A nanobody against an antibiotic biosynthesis monooxygenase

The surface this nanobody covers is mostly helical. A stretch of exposed hydrophobic side chains runs along it, with charged and polar residues at either end. It belongs to an antibiotic biosynthesis monooxygenase from an unclassified Anderseniella.

The target sequence is: MFVVTAEFRLKPDMLNAFMPLMLIQAEKSLSNEPGCLVFDVCIEHDDSEDVVFLYEVYQDEAAFALHMETPHYLAFSETTSELVAAKSVRRYDRILPQTGPLQ

The starting nanobody is: QVQLQESGGGLVQAGGSLRLSCAASGNSSSIIYMGWYRQAPGKEREFVAGIYGSLIFYADSVKGRFTISRDNAKNTVYLQMNSLKPEDTAVYYCAAFGATTLGPYWGQGTQVTVSS

Predicted complex (target, then binder):
Amino acid sequence: MFVVTAEFRLKPDMLNAFMPLMLIQAEKSLSNEPGCLVFDVCIEHDDSEDVVFLYEVYQDEAAFALHMETPHYLAFSETTSELVAAKSVRRYDRILPQTGPLQ
Amino acid sequence: QVQLQESGGGLVQAGGSLRLSCAASGNSSSIIYMGWYRQAPGKEREFVAGIYGSLIFYADSVKGRFTISRDNAKNTVYLQMNSLKPEDTAVYYCAAFGATTLGPYWGQGTQVTVSS
């Protein structure tokens, strides 16, 4: 399994404008990409910054490469770019569990 | 295709109320998000309110004054606008996103004018 984490630091007061678009993107990935197995959208537990954290699991690195080519990903990236102050992405090989969410 | 039709706009005095409606028709059973956006003359379109399933979002500028709701049986979203201010004057647009379509879909807009 191939794991991707993303962290979006939003411009001031942009969380409520950003979240609907983020949730739509998550749903489209889970519904339309067979290789996208997990797409969790998280916000900070304590009252802190306008930060959105993603935890994504793909079948393999090729599935993530296909994700980045989807029209819905490209549209999301373009429409949200003005709301985001900074974005970071990290990639991991999942060692445990070795297979799907319920395996 | 999804078609969106807004209604309920008009002229109202400051402090007044209006209720906007947006009815979705066509292949609307796959809609996962509906929301309201507005554009004042010479300004960019801005987010007002949105519904994603049971999750509701408001722009800070309207929170506590506006209420968004949805009738799933009719695929219709409503925006109850209370305590209206001249700054709320804009064309209000309905938007919808489907799970299986590339959208967004936009309505034609409805004018809201708040006089002092």

Numbering is sequential along each chain and follows no antibody scheme. All structures and changes in binding here come from prediction, with nothing measured. Each variant is compared with the parent, the best design up to that point.

At the start, the target's hydrophobic stretch of Met19, Pro20, Leu23 and Ile24 meets the nanobody's Ile32 and Tyr33 in CDR1, Phe47 in the framework, Tyr52 and Phe57 in CDR2, and Phe97 in CDR3. Further along, the CDR3 backbone hydrogen-bonds to the target's Lys28 and Asn32. In what follows, every mutation is in the nanobody.

We begin in CDR2 with Leu55→Val, Phe57→Tyr and Tyr58→Met, and the variant underperforms badly in silico. In the parent, Phe57 rests against the target's Met19, Pro20 and Leu23, the backbone of Tyr58 hydrogen-bonds to Asn16, and Leu55 only grazes Leu23. The variant cannot be placed reliably on the target. An added hydroxyl may suit that greasy patch poorly, but we cannot separate the three mutations.

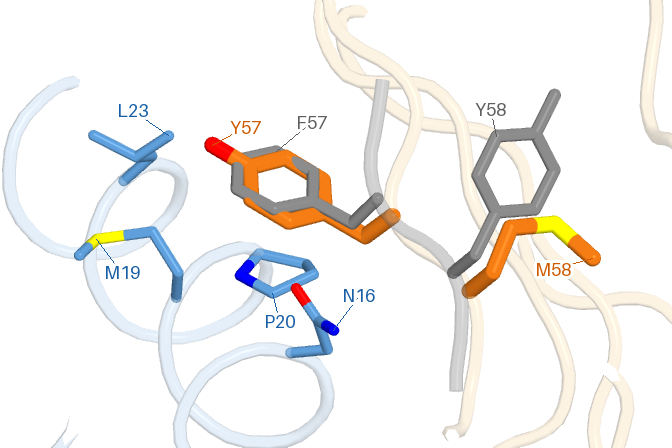
Phe57→Tyr and Tyr58→Met near the target's Asn16, Met19, Pro20 and Leu23, with old side chains gray, new ones orange and target residues blue. Throughout, dashed lines are the polar contacts of just the one model drawn; the text counts only contacts that most of the models share.

Gly53→Arg in CDR2 comes with Leu102→Val in CDR3, and the modelled interface improves. Glycine had no consistent contact, whereas arginine forms a salt bridge with the target's Glu27. The shorter valine gives up leucine's contact with Pro71. The new charge pair is the likelier source of the gain, though neither mutation is tested alone. Both are carried forward in the new parent.

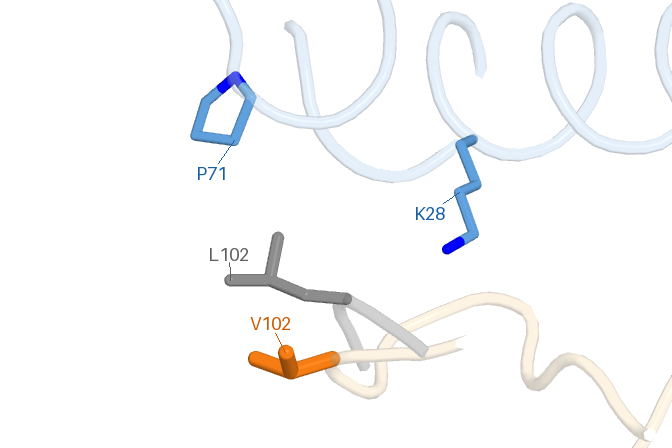
Leu102→Val beside the target's Lys28 and Pro71.

With Phe57→Leu and Tyr58→Arg in CDR2, the nanobody is expected to be a much weaker binder. In this parent the Phe57 ring spans the target's Asn16, Met19, Pro20 and Leu23, while residue 58 holds Asn16 through its backbone. No trustworthy binding arrangement emerges for the variant, and either mutation could be responsible.

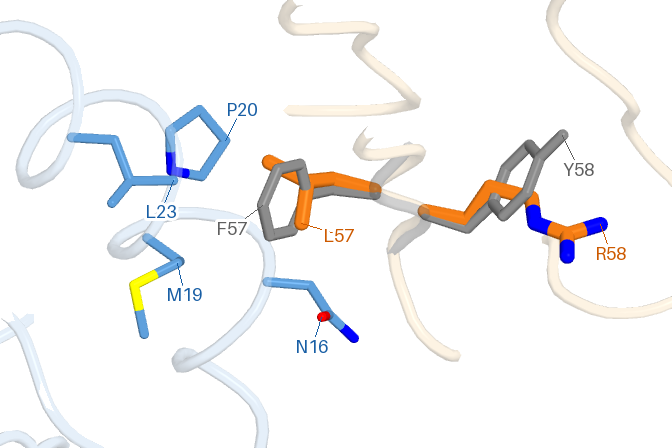
Phe57→Leu and Tyr58→Arg laid onto the parent's pose, near the target's Asn16, Met19, Pro20 and Leu23.

Tyr52→Val and Leu55→Gln, also in CDR2, make the modelled interface deteriorate sharply. Tyr52 lies against the target's Leu23 and Ile24 and hydrogen-bonds to Glu27. Valine touches Pro20 and Leu23, but loses Ile24 and has no polar group to offer Glu27. Residue 55 stays marginal, so the lost tyrosine is the more plausible cause.

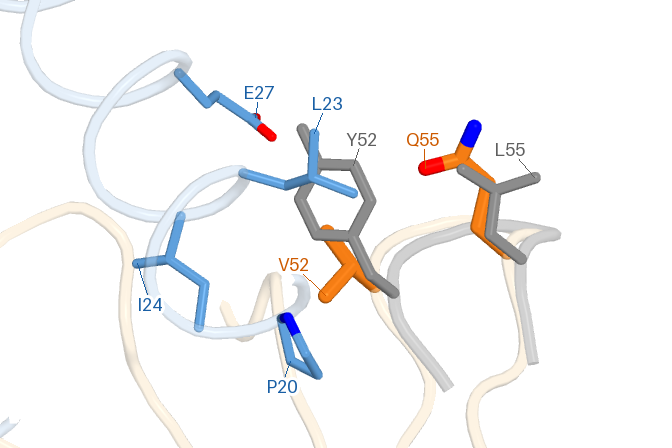
Tyr52→Val and Leu55→Gln with the target's Pro20, Leu23, Ile24 and Glu27.

Ala99→Thr in CDR3 leaves predicted binding about level. Alanine only brushes the target's Glu27, Lys28 and Asn32. With threonine, the backbone hydrogen-bonds to Asn32, and the nanobody's neighbouring Gly98 makes a backbone bond to Lys28. These additions bring no clear benefit, and the parent stays.

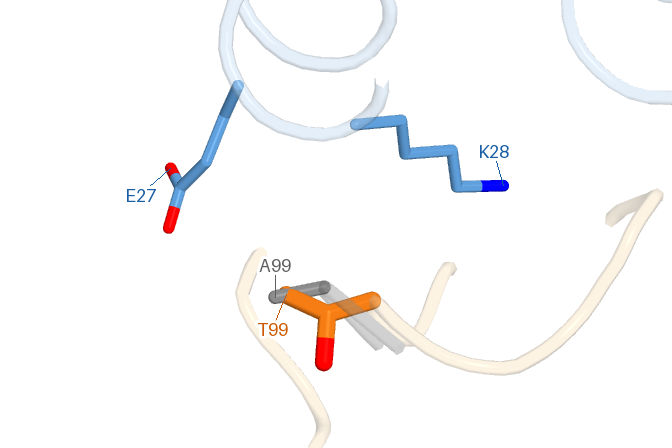
Ala99→Thr near the target's Glu27 and Lys28.

Now take Phe57→Leu on its own: it underperforms by a wide margin in silico. The ring's contacts with the target's Asn16, Met19, Pro20 and Leu23 give way to a complex too uncertain to interpret. So this mutation could by itself account for the earlier result with Tyr58→Arg. Leucine is hydrophobic too, which suggests that the patch needs the breadth of a flat ring as well.

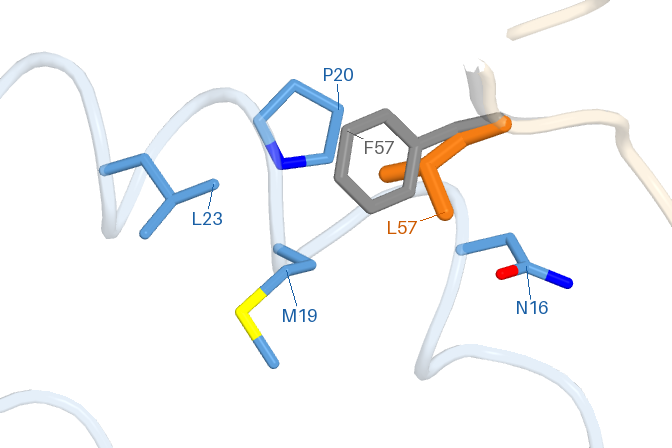
Phe57→Leu laid onto the parent's pose, with the target's Asn16, Met19, Pro20 and Leu23.

For Pro104→Phe in CDR3, the variant performs much like the parent in silico. Proline made no lasting contact, and phenylalanine reaches the target's Leu21. However, the nanobody's Phe97 loses Leu21 and leans on Lys28, which also gains a bond from the Ala99 backbone. One ring seems simply to take over from another, and the mutation is not kept.

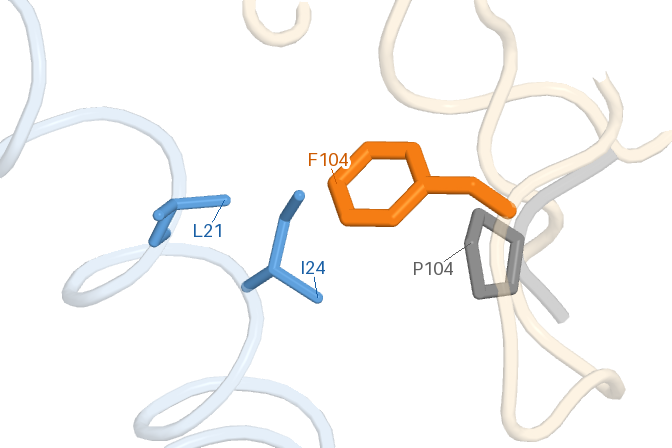
Pro104→Phe beside the target's Leu21 and Ile24.

Tyr33→Phe in CDR1, together with Tyr52→Leu and Tyr58→Gln in CDR2, gives what is expected to be a far weaker binder. Phe33 still covers the target's Pro20 and Ile24, and Gln58 keeps the backbone bond to Asn16. Leu52, though, retains only Leu23, losing both Ile24 and the hydrogen bond to Glu27. Elsewhere in the nanobody, Ile32 loses Ile24 and Asp60 gains a bond to Asn16. Suspicion falls mainly on position 52, although it is not isolated.

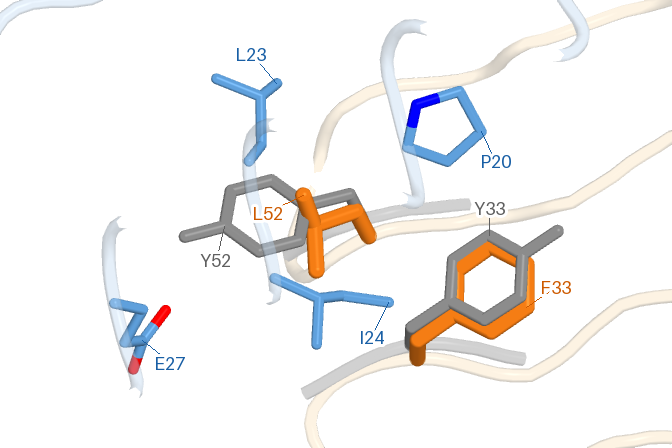
Tyr52→Leu and Tyr33→Phe against the target's Pro20, Leu23, Ile24 and Glu27.

Phe97→Asp, alone in CDR3, outperforms the parent in silico. Phenylalanine sat against the target's Leu21 and Ile24. Aspartate lets go of Leu21, stays in touch with Ile24 and forms a salt bridge with Lys28, while the nanobody's Ile32 slips off Ile24. Here, where the hydrophobic stretch meets a lysine, a complementary charge appears to be worth more than the lost packing. Asp97 joins the parent.

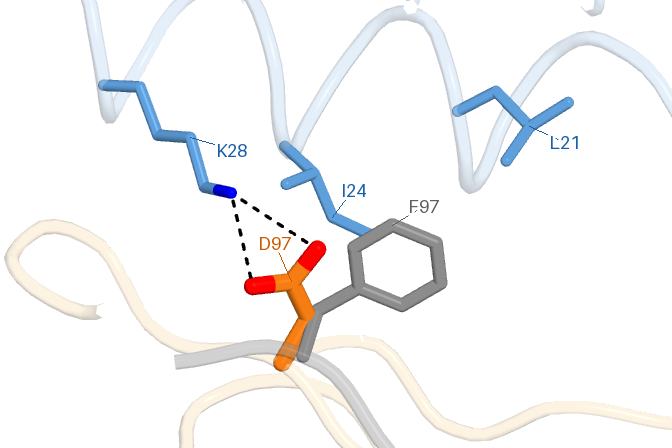
Phe97→Asp with the target's Leu21, Ile24 and Lys28.

When Tyr52→Phe is paired with Phe57→Thr in CDR2, the modelled interface deteriorates severely. Phe52 keeps the target's Leu23 and Ile24, but without a hydroxyl it cannot bond to Glu27. Thr57 touches Asn16 and hydrogen-bonds to its backbone, leaving Met19, Pro20 and Leu23 behind. That new bond apparently cannot make up for the combined losses.

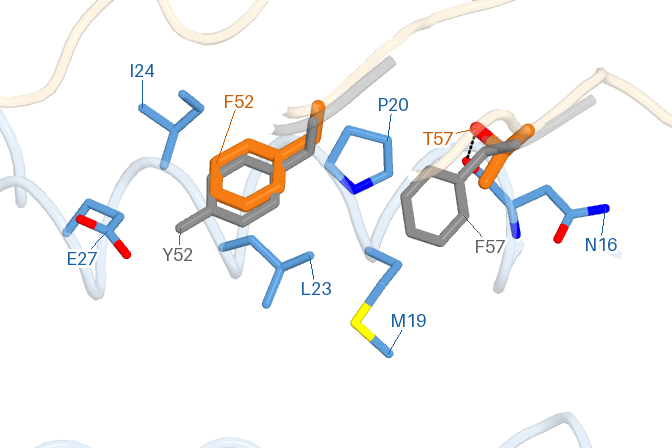
Tyr52→Phe and Phe57→Thr near the target's Asn16, Met19, Pro20, Leu23, Ile24 and Glu27.

Arg53→His in CDR2, with Gly98→Thr and Thr101→Ser in CDR3, is expected to make a stronger binder. Histidine replaces the salt bridge to the target's Glu27 with a hydrogen bond, and Tyr52 gains a bond to the backbone of Leu23. Residue 98 still only skims Lys28, but the backbones of Ser101 and Val102 now hydrogen-bond to that lysine, and Val102 reaches Pro71. The loops may be seating better as a whole, so no single mutation gets the credit. All three pass into the parent.

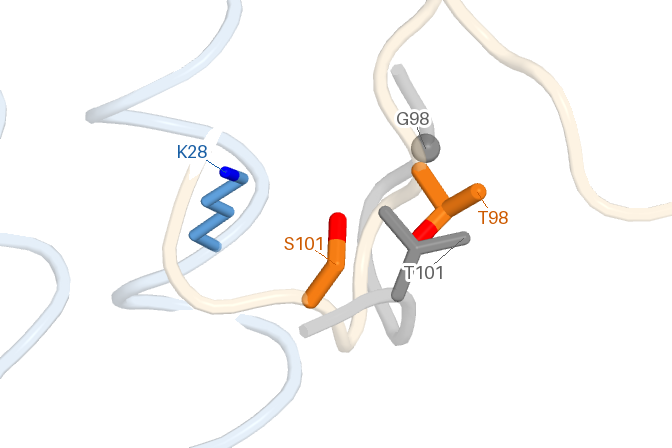
Thr101→Ser and Gly98→Thr around the target's Lys28.

Ile32→Arg and Tyr33→Leu in CDR1, plus Tyr58→Thr in CDR2, leave the modelled interface about as good as before. Isoleucine touched the target's Glu27, and arginine adds a salt bridge to it and a contact with Ile24. Leu33 still covers Pro20 and Ile24, and Thr58 preserves the backbone bond to Asn16. Some packing is gained elsewhere, but Tyr52 loses its bond to the Leu23 backbone. Gains and losses may cancel, and the parent is unchanged. In this combination, at least, neither 33 nor 58 has to be aromatic.

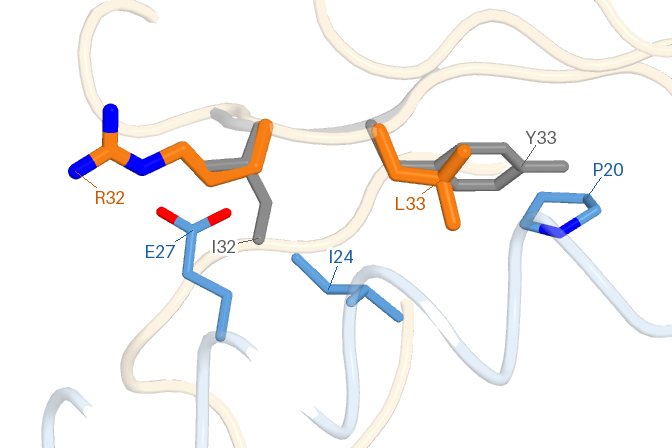
Ile32→Arg and Tyr33→Leu with the target's Pro20, Ile24 and Glu27.

The single CDR2 mutation Phe57→Arg underperforms heavily in silico. A ring lying on the target's Met19, Pro20 and Leu23 becomes a flexible, charged chain, and the nanobody no longer settles into a dependable position. Those nonpolar residues presumably offer nothing to repay stripping water from the charge.

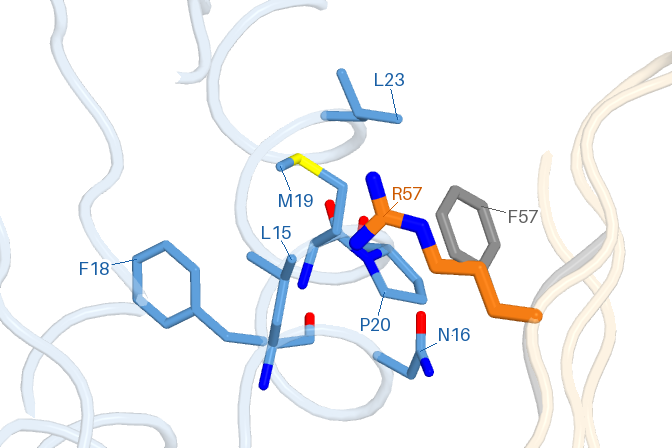
Phe57→Arg laid onto the parent's pose, near the target's Asn16, Met19, Pro20 and Leu23.

Gly103→Gln in CDR3 makes little difference to predicted binding. Glycine grazes the target's Lys28, and glutamine grazes both Lys28 and Ala75, while the nanobody's Val102 loses its backbone bond to the lysine. This peripheral position seems to have room for a side chain but little use for this one, and glycine remains.

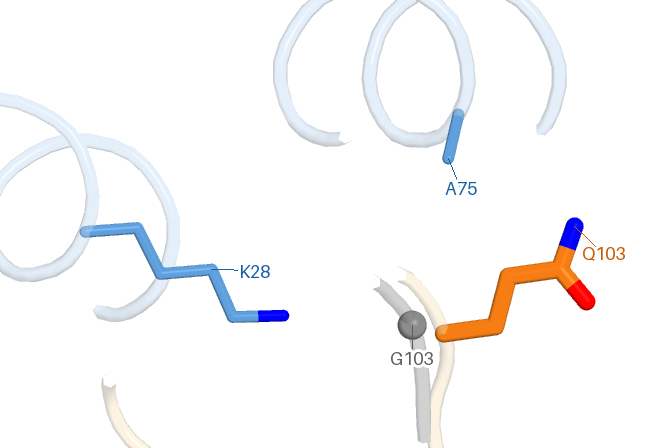
Gly103→Gln beside the target's Lys28 and Ala75.

With Leu55→Ile and Phe57→Leu in CDR2, the modelled interface deteriorates. Residue 55 remains at the fringe of the target's Leu23. Leu57 holds on to Met19 and Pro20 but falls short of Leu23, consistent with the smaller side chain covering less of the patch. The drop is plain but milder than before with leucine here, perhaps because of the different parent or the accompanying isoleucine.

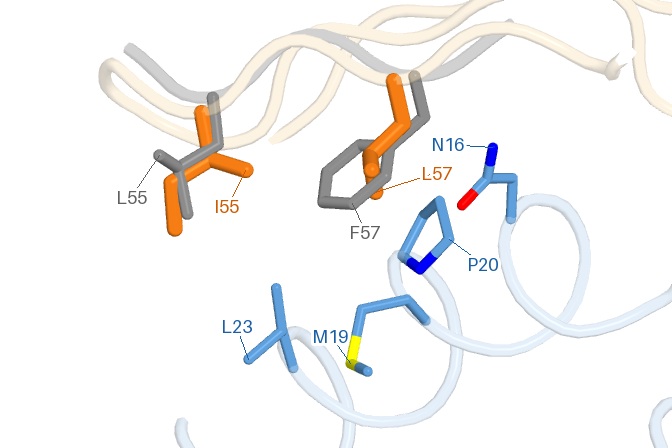
Phe57→Leu and Leu55→Ile with the target's Asn16, Met19, Pro20 and Leu23.

A variant carrying Tyr33→Glu in CDR1 and Asp97→Arg and Thr100→Arg in CDR3 is expected to bind far more weakly. Its placement is unreliable, so we must reason from the parent. Glutamate would put a charge against the target's Pro20 and Ile24, and arginine at 97 would turn the salt bridge with Lys28 into a repulsion. Thr100 had only slight contact with Asn32. Either of the first two changes could plausibly be costly.

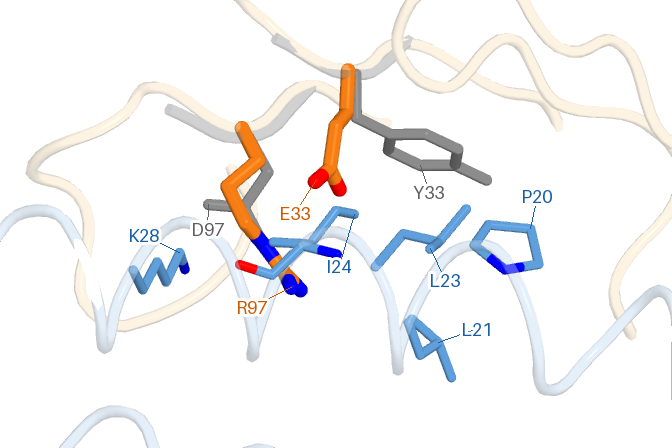
Asp97→Arg and Tyr33→Glu laid onto the parent's pose, near the target's Pro20, Leu21, Leu23, Ile24 and Lys28.

Combining Tyr33→Glu in CDR1 with Phe57→Arg in CDR2 gives a variant that greatly underperforms in silico. Both rings lay on the target's hydrophobic stretch, Tyr33 on Pro20 and Ile24, and Phe57 on Met19, Pro20 and Leu23. With charges in their place, no convincing complex is predicted. Since Phe57→Arg does this alone, we learn little about the glutamate.

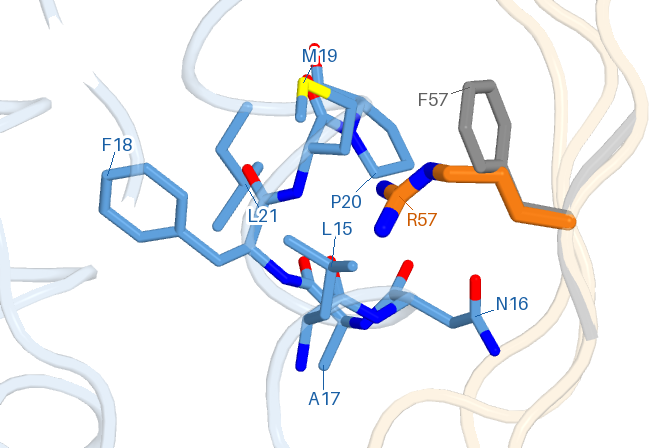
Phe57→Arg laid onto the parent's pose, with target residues including Asn16, Met19 and Pro20.

Phe57→Gln in CDR2 accompanies Thr98→Glu and Thr100→Ile in CDR3, and the modelled interface deteriorates markedly. Glutamine touches the target's Asn16 and Pro20 but abandons Met19 and Leu23. Glu98 gains no salt bridge with Lys28, Ile100 merely brushes Asn32, and the nanobody's Ala99 picks up a contact with Glu27. The missing ring is the likeliest explanation.

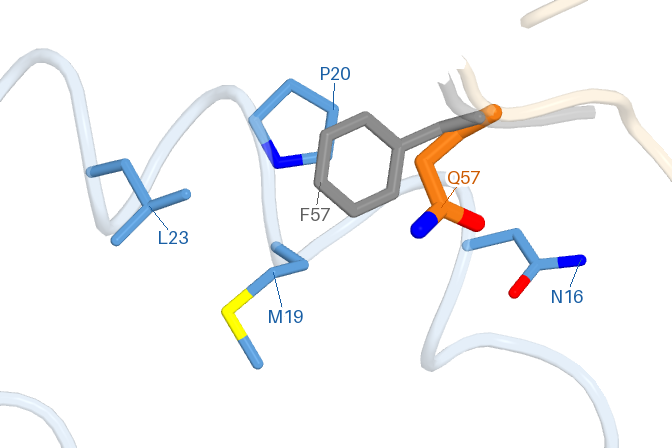
Phe57→Gln near the target's Asn16, Met19, Pro20 and Leu23.

From Tyr52→Met in CDR2, with Thr98→Asp and Thr100→Tyr in CDR3, we expect a much weaker binder. Methionine lies against the target's Leu23, Ile24 and Glu27, but loses tyrosine's hydrogen bonds to Glu27 and the Leu23 backbone. Asp98 hardly reaches Lys28, and Val102 loses its backbone bond to it. Tyr100 gains contact with Asn32, seemingly too little to offset the lost polar anchoring.

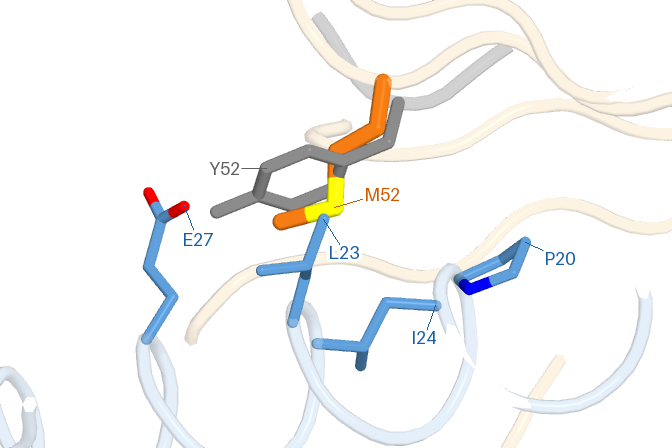
Tyr52→Met with the target's Pro20, Leu23, Ile24 and Glu27.

The best design overall is therefore the parent that gained His53, Thr98 and Ser101. Relative to the start it carries Gly53→His, Phe97→Asp, Gly98→Thr, Thr101→Ser and Leu102→Val. It far outperforms the start in silico, and its interface is predicted with confidence.

Its sequence is: QVQLQESGGGLVQAGGSLRLSCAASGNSSSIIYMGWYRQAPGKEREFVAGIYHSLIFYADSVKGRFTISRDNAKNTVYLQMNSLKPEDTAVYYCAADTATSVGPYWGQGTQVTVSS

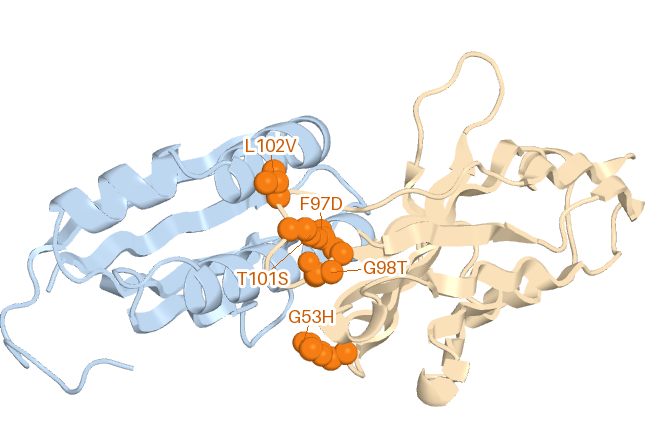
The final complex, with the target pale blue, the nanobody pale orange and the side chains that differ from the start as orange spheres.

What does this target want from a binder? The predictions favor broad nonpolar cover over its Met19, Pro20, Leu23 and Ile24. That means phenylalanine at nanobody position 57, where every variant with a replacement fares worse, and a hydrophobic side chain at 33, with the untested Phe47 alongside. At 52 they favor tyrosine, which combines packing with hydrogen bonding, though it is only ever replaced along with other residues.

At the polar end, they favor a hydrogen-bond donor at 53 for the target's Glu27, aspartate at 97 for Lys28, and a CDR3 whose backbone can reach Lys28 and Asn32. Position 58 holds Asn16 through its backbone and seems less particular about its side chain. The mutations tried at 99, 103 and 104 offer little, and the like-charge pairings of the nanobody's Glu44 and Asp60 with the target's Glu82 and Asp13 remain unexplored. On this evidence, the things to avoid are smaller or polar side chains at 57, loss of the tyrosine at 52, charges on the hydrophobic stretch and, probably, a positive charge facing Lys28.